# Substitutions in a nanobody designed against lamprey baculoviral IAP repeat containing 5a

The starting design was a nanobody (VHH) modelled against a helix and neighbouring loops of baculoviral IAP repeat containing 5a from lampreys (Petromyzontidae).

Target sequence: TTMEKYTQIGEEFYDLERRRKTYDDRWPFKENCACTPEQMAIAGFLHQPSDLELDAVICFFCFKELDGWEQDDVPLIEHKKHSSDCGFLTRKKEFEDLTVQEFISLETERQKNLLKKVISTKKTEFLHQADAVRRQLEQLHDL

Starting design: EVQLVESGGGVVQPGGSLRLSCVASRITYPLYLMAWYRQTPGNQRDWLATIDDDNLTSYADSVKGRFTVSRDNAKNTVYLQMNSLRPEDTALYYCRDKDNGYWGQGTLVTVSS

Co-folded model of the target and the binder:
Amino acid sequence: TTMEKYTQIGEEFYDLERRRKTYDDRWPFKENCACTPEQMAIAGFLHQPSDLELDAVICFFCFKELDGWEQDDVPLIEHKKHSSDCGFLTRKKEFEDLTVQEFISLETERQKNLLKKVISTKKTEFLHQADAVRRQLEQLHDL
Amino acid sequence: EVQLVESGGGVVQPGGSLRLSCVASRITYPLYLMAWYRQTPGNQRDWLATIDDDNLTSYADSVKGRFTVSRDNAKNTVYLQMNSLRPEDTALYYCRDKDNGYWGQGTLVTVSS
Repeated sequence: TTMEKYTQIGEEFYDLERRRKTYDDRWPFKENCACTPEQMAIAGFLHQPSDLELDAVICFFCFKELDGWEQDDVPLIEHKKHSSDCGFLTRKKEFEDLTVQEFISLETERQKNLLKKVISTKKTEFLHQADAVRRQLEQLHDL
Repeated sequence: EVQLVESGGGVVQPGGSLRLSCVASRITYPLYLMAWYRQTPGNQRDWLATIDDDNLTSYADSVKGRFTVSRDNAKNTVYLQMNSLRPEDTALYYCRDKDNGYWGQGTLVTVSS
């Protein structure tokens, strides 16, 4: 479900190696490219491949979803371009150096981002359903 | 229409250095994402380096540590400093305005003894 998709993105992904391990052999950019799995993970992105999109990714912190990568796309630059206010990008300390209060503040922001993403996704699904019903009613009228 | 013109290519011995320039003319907007590529006959263009408007840079593993990209925004110019050149660096070198899709015509670099 939509809730399960996003809630599975937990606190473990503050760890760089956990983000890197989400990239499997379906990631299409391996050599002579800017968007290697290592650089993707450094930029905060998790691999979310599907049968339709092998290069789909999501930021563990701001939940921005991107696809359509080209070999010369620099992950950190693309992240900044598409989500410049992301707290992962604007942080001033490495996560190892945070006080407990600083970490709670970041995690609270991450949880707010999760809720916003779930709500936005549910709203889009509702609007698509409403439009589909309207088109079905129009077809019945034309009969 | 924007024009990108590369220059600075030439013939150099292995271990030598060259500095390429890419000048943008007829431009009506600030340059944002600029990148360098190279191409050998019969092969696709290989990405080498990218620089954004904040001087954030990225390099292909094959050139990391040897090549440096930089920019001079007052001159609408991007540079590629190539050091420790090898025969396999022989190629036609292109710059690109990545965000708008424009390519230069290329400048030839030949590394041979």

Numbering is sequential along each chain and follows no antibody scheme. The binder's CDR2 covered target V74, L76 and I77, while its framework residue W47 lay against target C33, A34 and D72. Charge pairs flanked this patch: binder R96 and K98 met the target's acidic D72–D73 loop, binder D52 and D54 met target K80, and binder D99 met target K81.

All structures and effects were computed, and none was confirmed by experiment.

## Trial 1: S58T

The CDR2 substitution S58T produced a large predicted loss. Serine had rested against target V74, whereas the threonine variant could not be placed reliably on the target. The added methyl group may have crowded a tight spot.

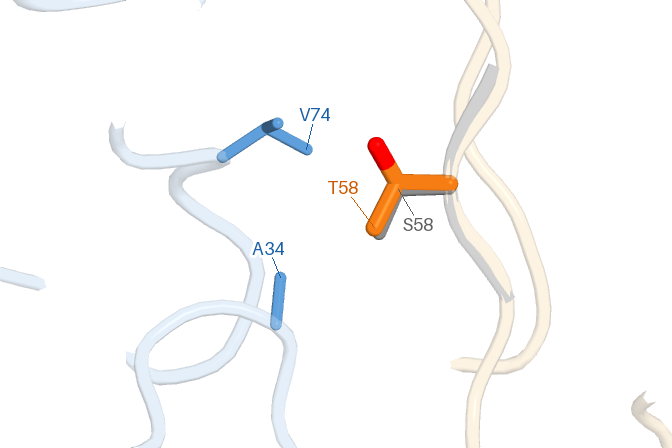
S58T laid onto the earlier pose, with the old side chain in gray, the new one in orange, and target A34 and V74 in blue. Dashes in these pictures mark polar contacts in a single prediction; the description keeps to bonds found in a majority of the models.

## Trial 2: D52T

With D52T in CDR2, predicted binding was much weaker than for the starting design. The aspartate had touched target I77 and formed a salt bridge with target K80. Neutral threonine cannot form that bridge, which may explain why no dependable binding mode emerged.

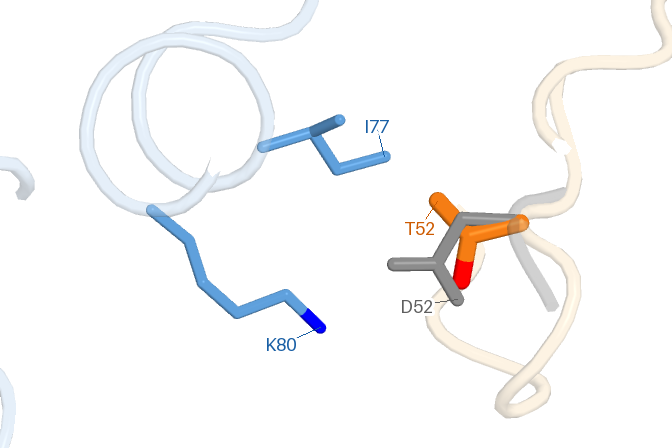
D52T laid onto the earlier pose, beside target I77 and K80.

## Trial 3: S58N

S58N underperformed the starting design in silico by a wide margin. Serine's contact with target V74 gave way to an uncertain placement of the binder. Asparagine, like threonine, is polar but larger than serine, again suggesting limited room.

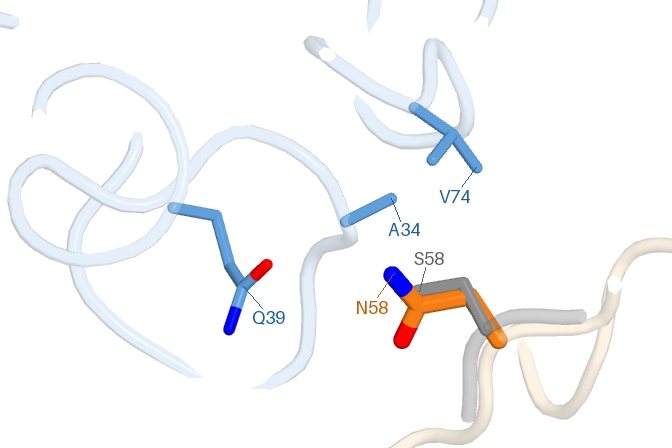
S58N with target A34, Q39 and V74.

## Trial 4: D54Q

The modelled interaction became weaker with D54Q in CDR2. The aspartate had paired with target K80, and the variant's position on the target was unresolved. Glutamine can form hydrogen bonds but is uncharged, so the negative charge probably mattered.

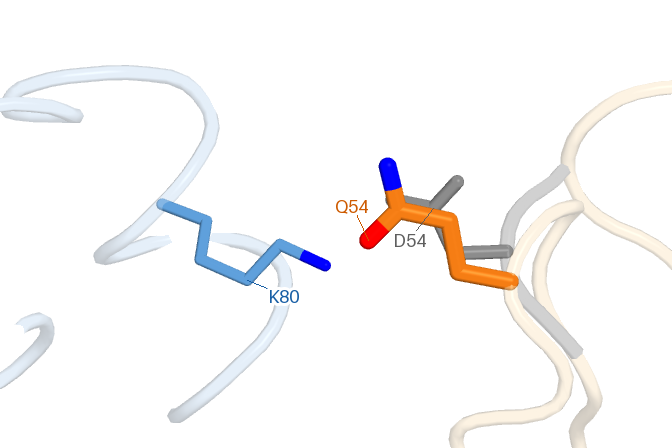
D54Q with target K80.

## Trial 5: Y32W, L33E, L56G and D99R

Combining Y32W and L33E in CDR1, L56G in CDR2 and D99R in CDR3 gave a large predicted loss, leaving the starting design in place. Binder Y32 had grazed target I77 and K81, both leucines had contacted I77, and binder D99 had paired with K81. The variant yielded no trustworthy complex. Lost hydrophobic cover or an arginine facing a lysine could have been responsible, but no substitution was isolated.

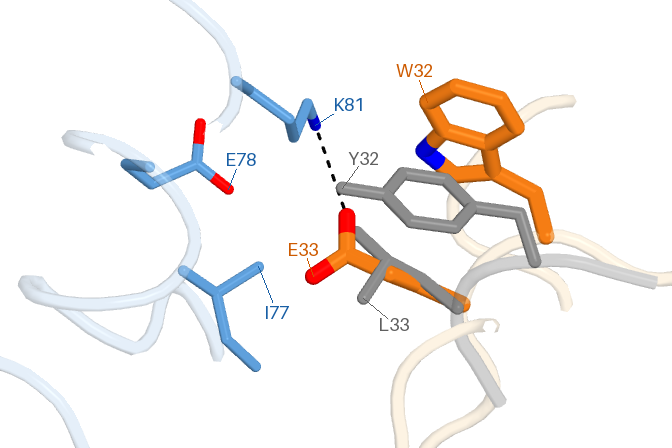
L33E and Y32W with target I77, E78 and K81.

## Trial 6: S58G

S58G brought a large predicted gain, and the variant became the best design so far. Where serine had pressed against target V74, glycine only brushed it. Together with the threonine and asparagine results, this suggested that removing the side chain let CDR2 settle more comfortably on the target. Glycine's backbone freedom may also have helped.

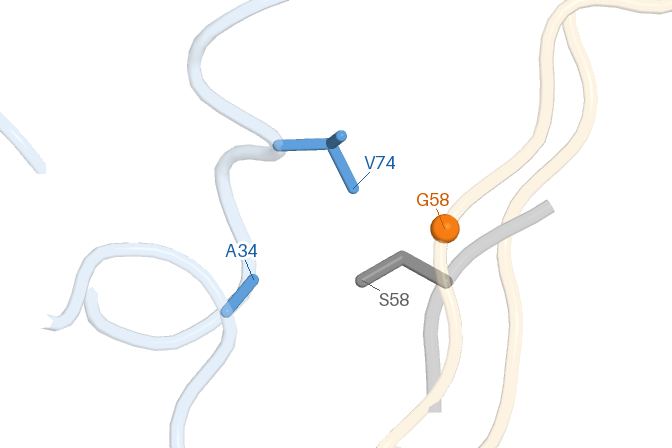
S58G with target A34 and V74.

## Trial 7: L33H

Adding L33H in CDR1 made predicted binding stronger, and it was carried forward with S58G. Leucine had contacted target I77, whereas histidine lay against target K81. Binder A35 gained contact with target D72, binder T50 gained a hydrogen bond to that residue's backbone, and binder W47 exchanged target V74 for Q71. The flat, polar ring may have allowed closer seating on the acidic loop.

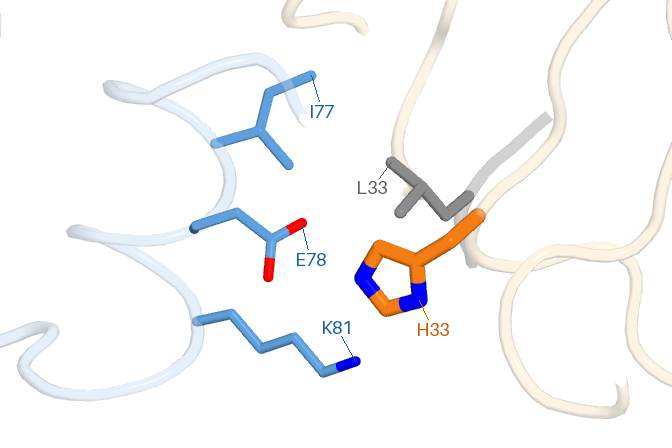
L33H with target I77, E78 and K81.

## Trial 8: L56I

L56I in CDR2 left predicted binding essentially unchanged and was not kept. Both isomers contacted target I77 and K80, so either aliphatic shape seemed to suit this face of the helix.

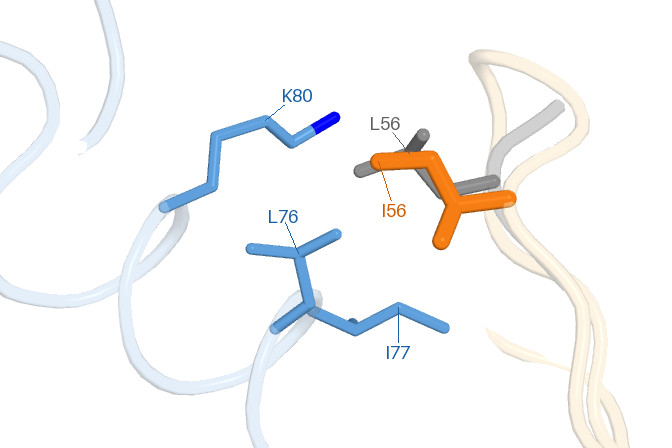
L56I with target L76, I77 and K80.

## Trial 9: R96K

The CDR3 substitution R96K roughly matched the best design so far in silico and was not adopted. Lysine reproduced arginine's salt bridges with target E70 and D72, suggesting that positive charge mattered more than the group carrying it.

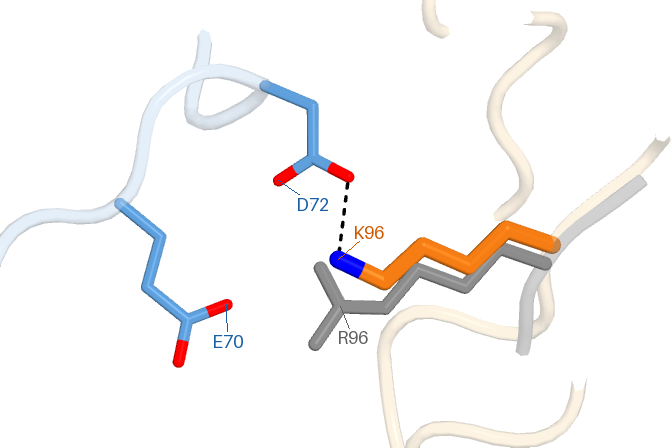
R96K with target E70 and D72.

## Trial 10: T28D

A predicted loss followed T28D in CDR1, and it was dropped. Neither threonine nor aspartate touched the target consistently, so the contacts did not explain the result.

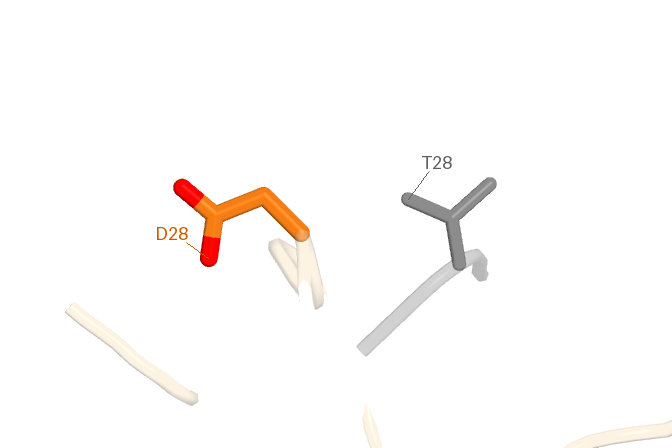
T28D with the old binder laid onto the new pose and no target residue near enough to draw.

## Trial 11: G58N

G58N made the modelled interaction much weaker, so glycine stayed. Glycine had sat just within reach of target V74, while the asparagine variant had no reliable placement. Asparagine had now fared poorly in two backgrounds, supporting the inference that this position had little space.

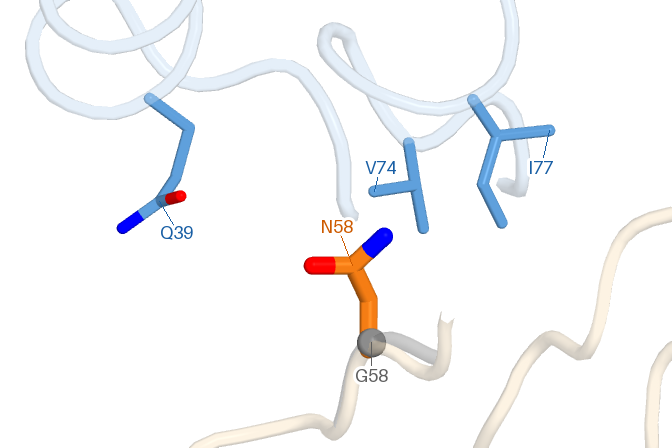
G58N laid onto the earlier pose, beside target Q39, V74 and I77.

## Trial 12: M34T, L56I, T57I and R96K

Together, M34T in CDR1, L56I and T57I in CDR2, and R96K in CDR3 outperformed the best design so far in silico, and all four were carried forward. Binder I56 reached target L76 as well as I77 and K80, and binder K96 preserved the bridges to target E70 and D72. Binder position 57 lost its faint contact with target V74 and I77, while position 34 made no lasting contact in either form.

Elsewhere, binder H33 moved from target K81 to I77, binder D99 lost its bridge to K81, and binder K98 lost a hydrogen bond to the backbone of target D72. L56I and R96K had each been neutral alone, so the gain may have come from M34T, T57I or the combination. The contacts did not settle which.

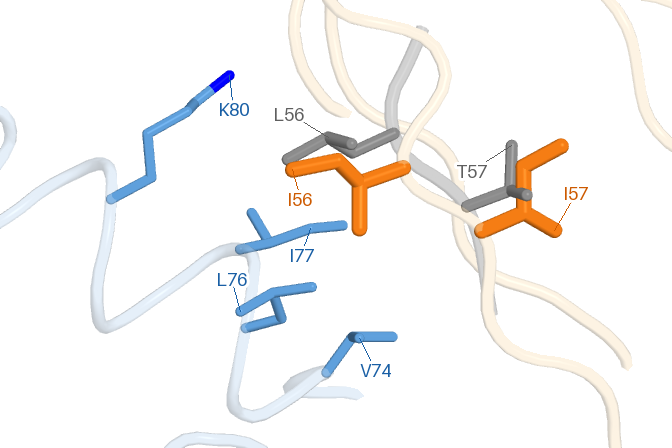
L56I and T57I with target V74, L76, I77 and K80.

## Trial 13: D52Y

Predicted binding was weaker with D52Y, which was not retained. Tyrosine contacted target V74, I77, E78 and K81 and hydrogen-bonded to E78 and the V74 backbone, but the salt bridge to target K80 was gone. The binder shifted: its Y37 reached target Q71, and its D46 and W47 reached target N32. Meanwhile, binder H33, W47 and T50 lost contact with target I77, Q71 and V74, respectively. The ring's new contacts apparently did not repay the lost charge and altered seating.

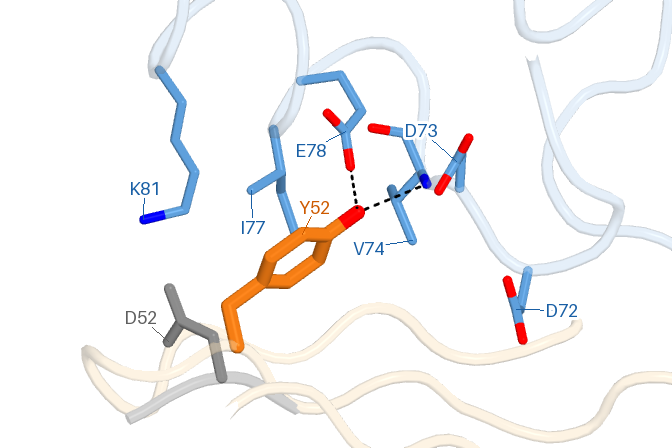
D52Y with the old binder laid onto the new pose, beside target D72, D73, V74, I77, E78 and K81.

## Trial 14: K96R

The reversion K96R made no appreciable difference to the modelled interaction, and lysine remained. Arginine bridged to the same target residues, E70 and D72, and binder K98 added a bridge to E70 without evident benefit. As in trial 9, either basic side chain appeared to serve.

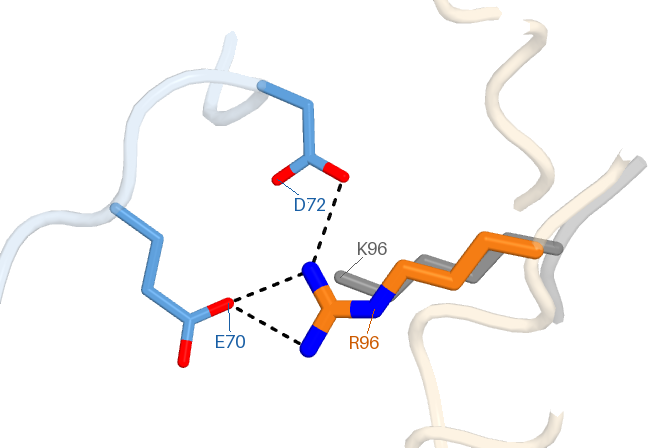
K96R with target E70 and D72.

## Trial 15: H33Y, I56L, I57T and K96R

H33Y combined with the reversions I56L, I57T and K96R gave a predicted loss and was set aside. Binder Y33 kept contact with target I77, added K81 and hydrogen-bonded to E78. Binder L56 touched only target I77, losing L76 and K80, while binder T57 skimmed I77 and R96 kept the existing bridges.

The binder's framework gained contacts with target Q71 and N32, but its D52 and D53 both lost salt bridges to target K80. As in trial 13, a looser hold on K80 was a plausible cause, although no single substitution could be blamed.

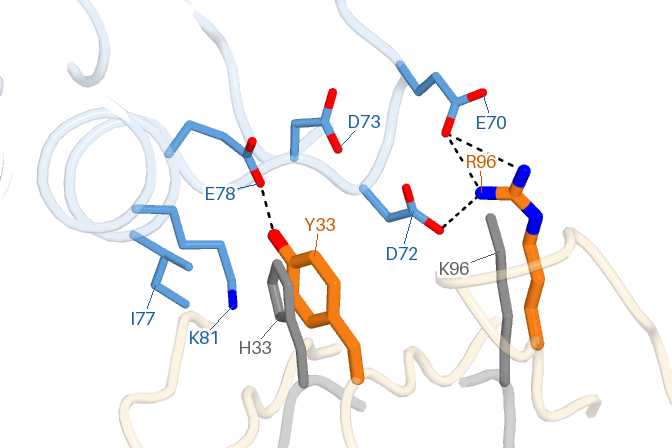
H33Y and K96R with target E70, D72, D73, I77, E78 and K81.

## The final design and what the target favored

The overall best design came from trial 12 and carried L33H, M34T, L56I, T57I, S58G and R96K. Its predicted binding was much stronger than that of the starting design, and its interface was modelled with confidence.

Final design: EVQLVESGGGVVQPGGSLRLSCVASRITYPLYHTAWYRQTPGNQRDWLATIDDDNIIGYADSVKGRFTVSRDNAKNTVYLQMNSLRPEDTALYYCKDKDNGYWGQGTLVTVSS

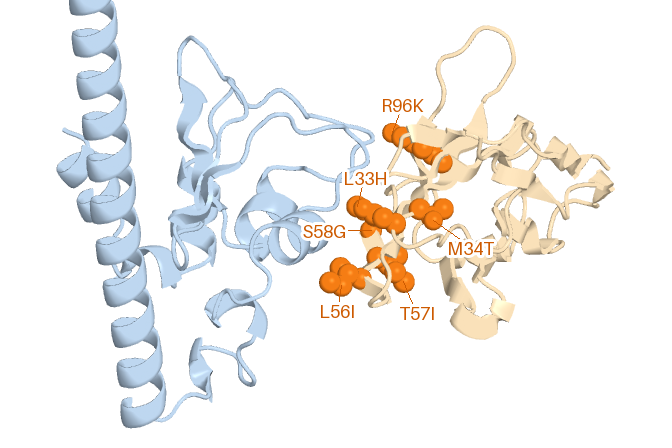
The whole final complex, with the target in pale blue, the binder in pale orange, and side chains that differ from the start as orange spheres.

The predictions favored complementary charges on both sides of a small hydrophobic patch. Acidic binder residues D52, D53 and D54 surrounded target K80, while K98 and either lysine or arginine at binder position 96 engaged target E70, D72 and D73. Binder A35, Y37, W47 and T50 also enclosed target D72, though they were never varied.

Over the hydrophobic patch, the models favored leucine or isoleucine at binder position 56, histidine over leucine at 33, and above all glycine at 58, opposite target V74. They disfavored threonine or asparagine at 58 and, for unclear reasons, aspartate at 28. They also disfavored neutral replacements for binder D52 or D54, even a tyrosine at 52 that touched more of the target.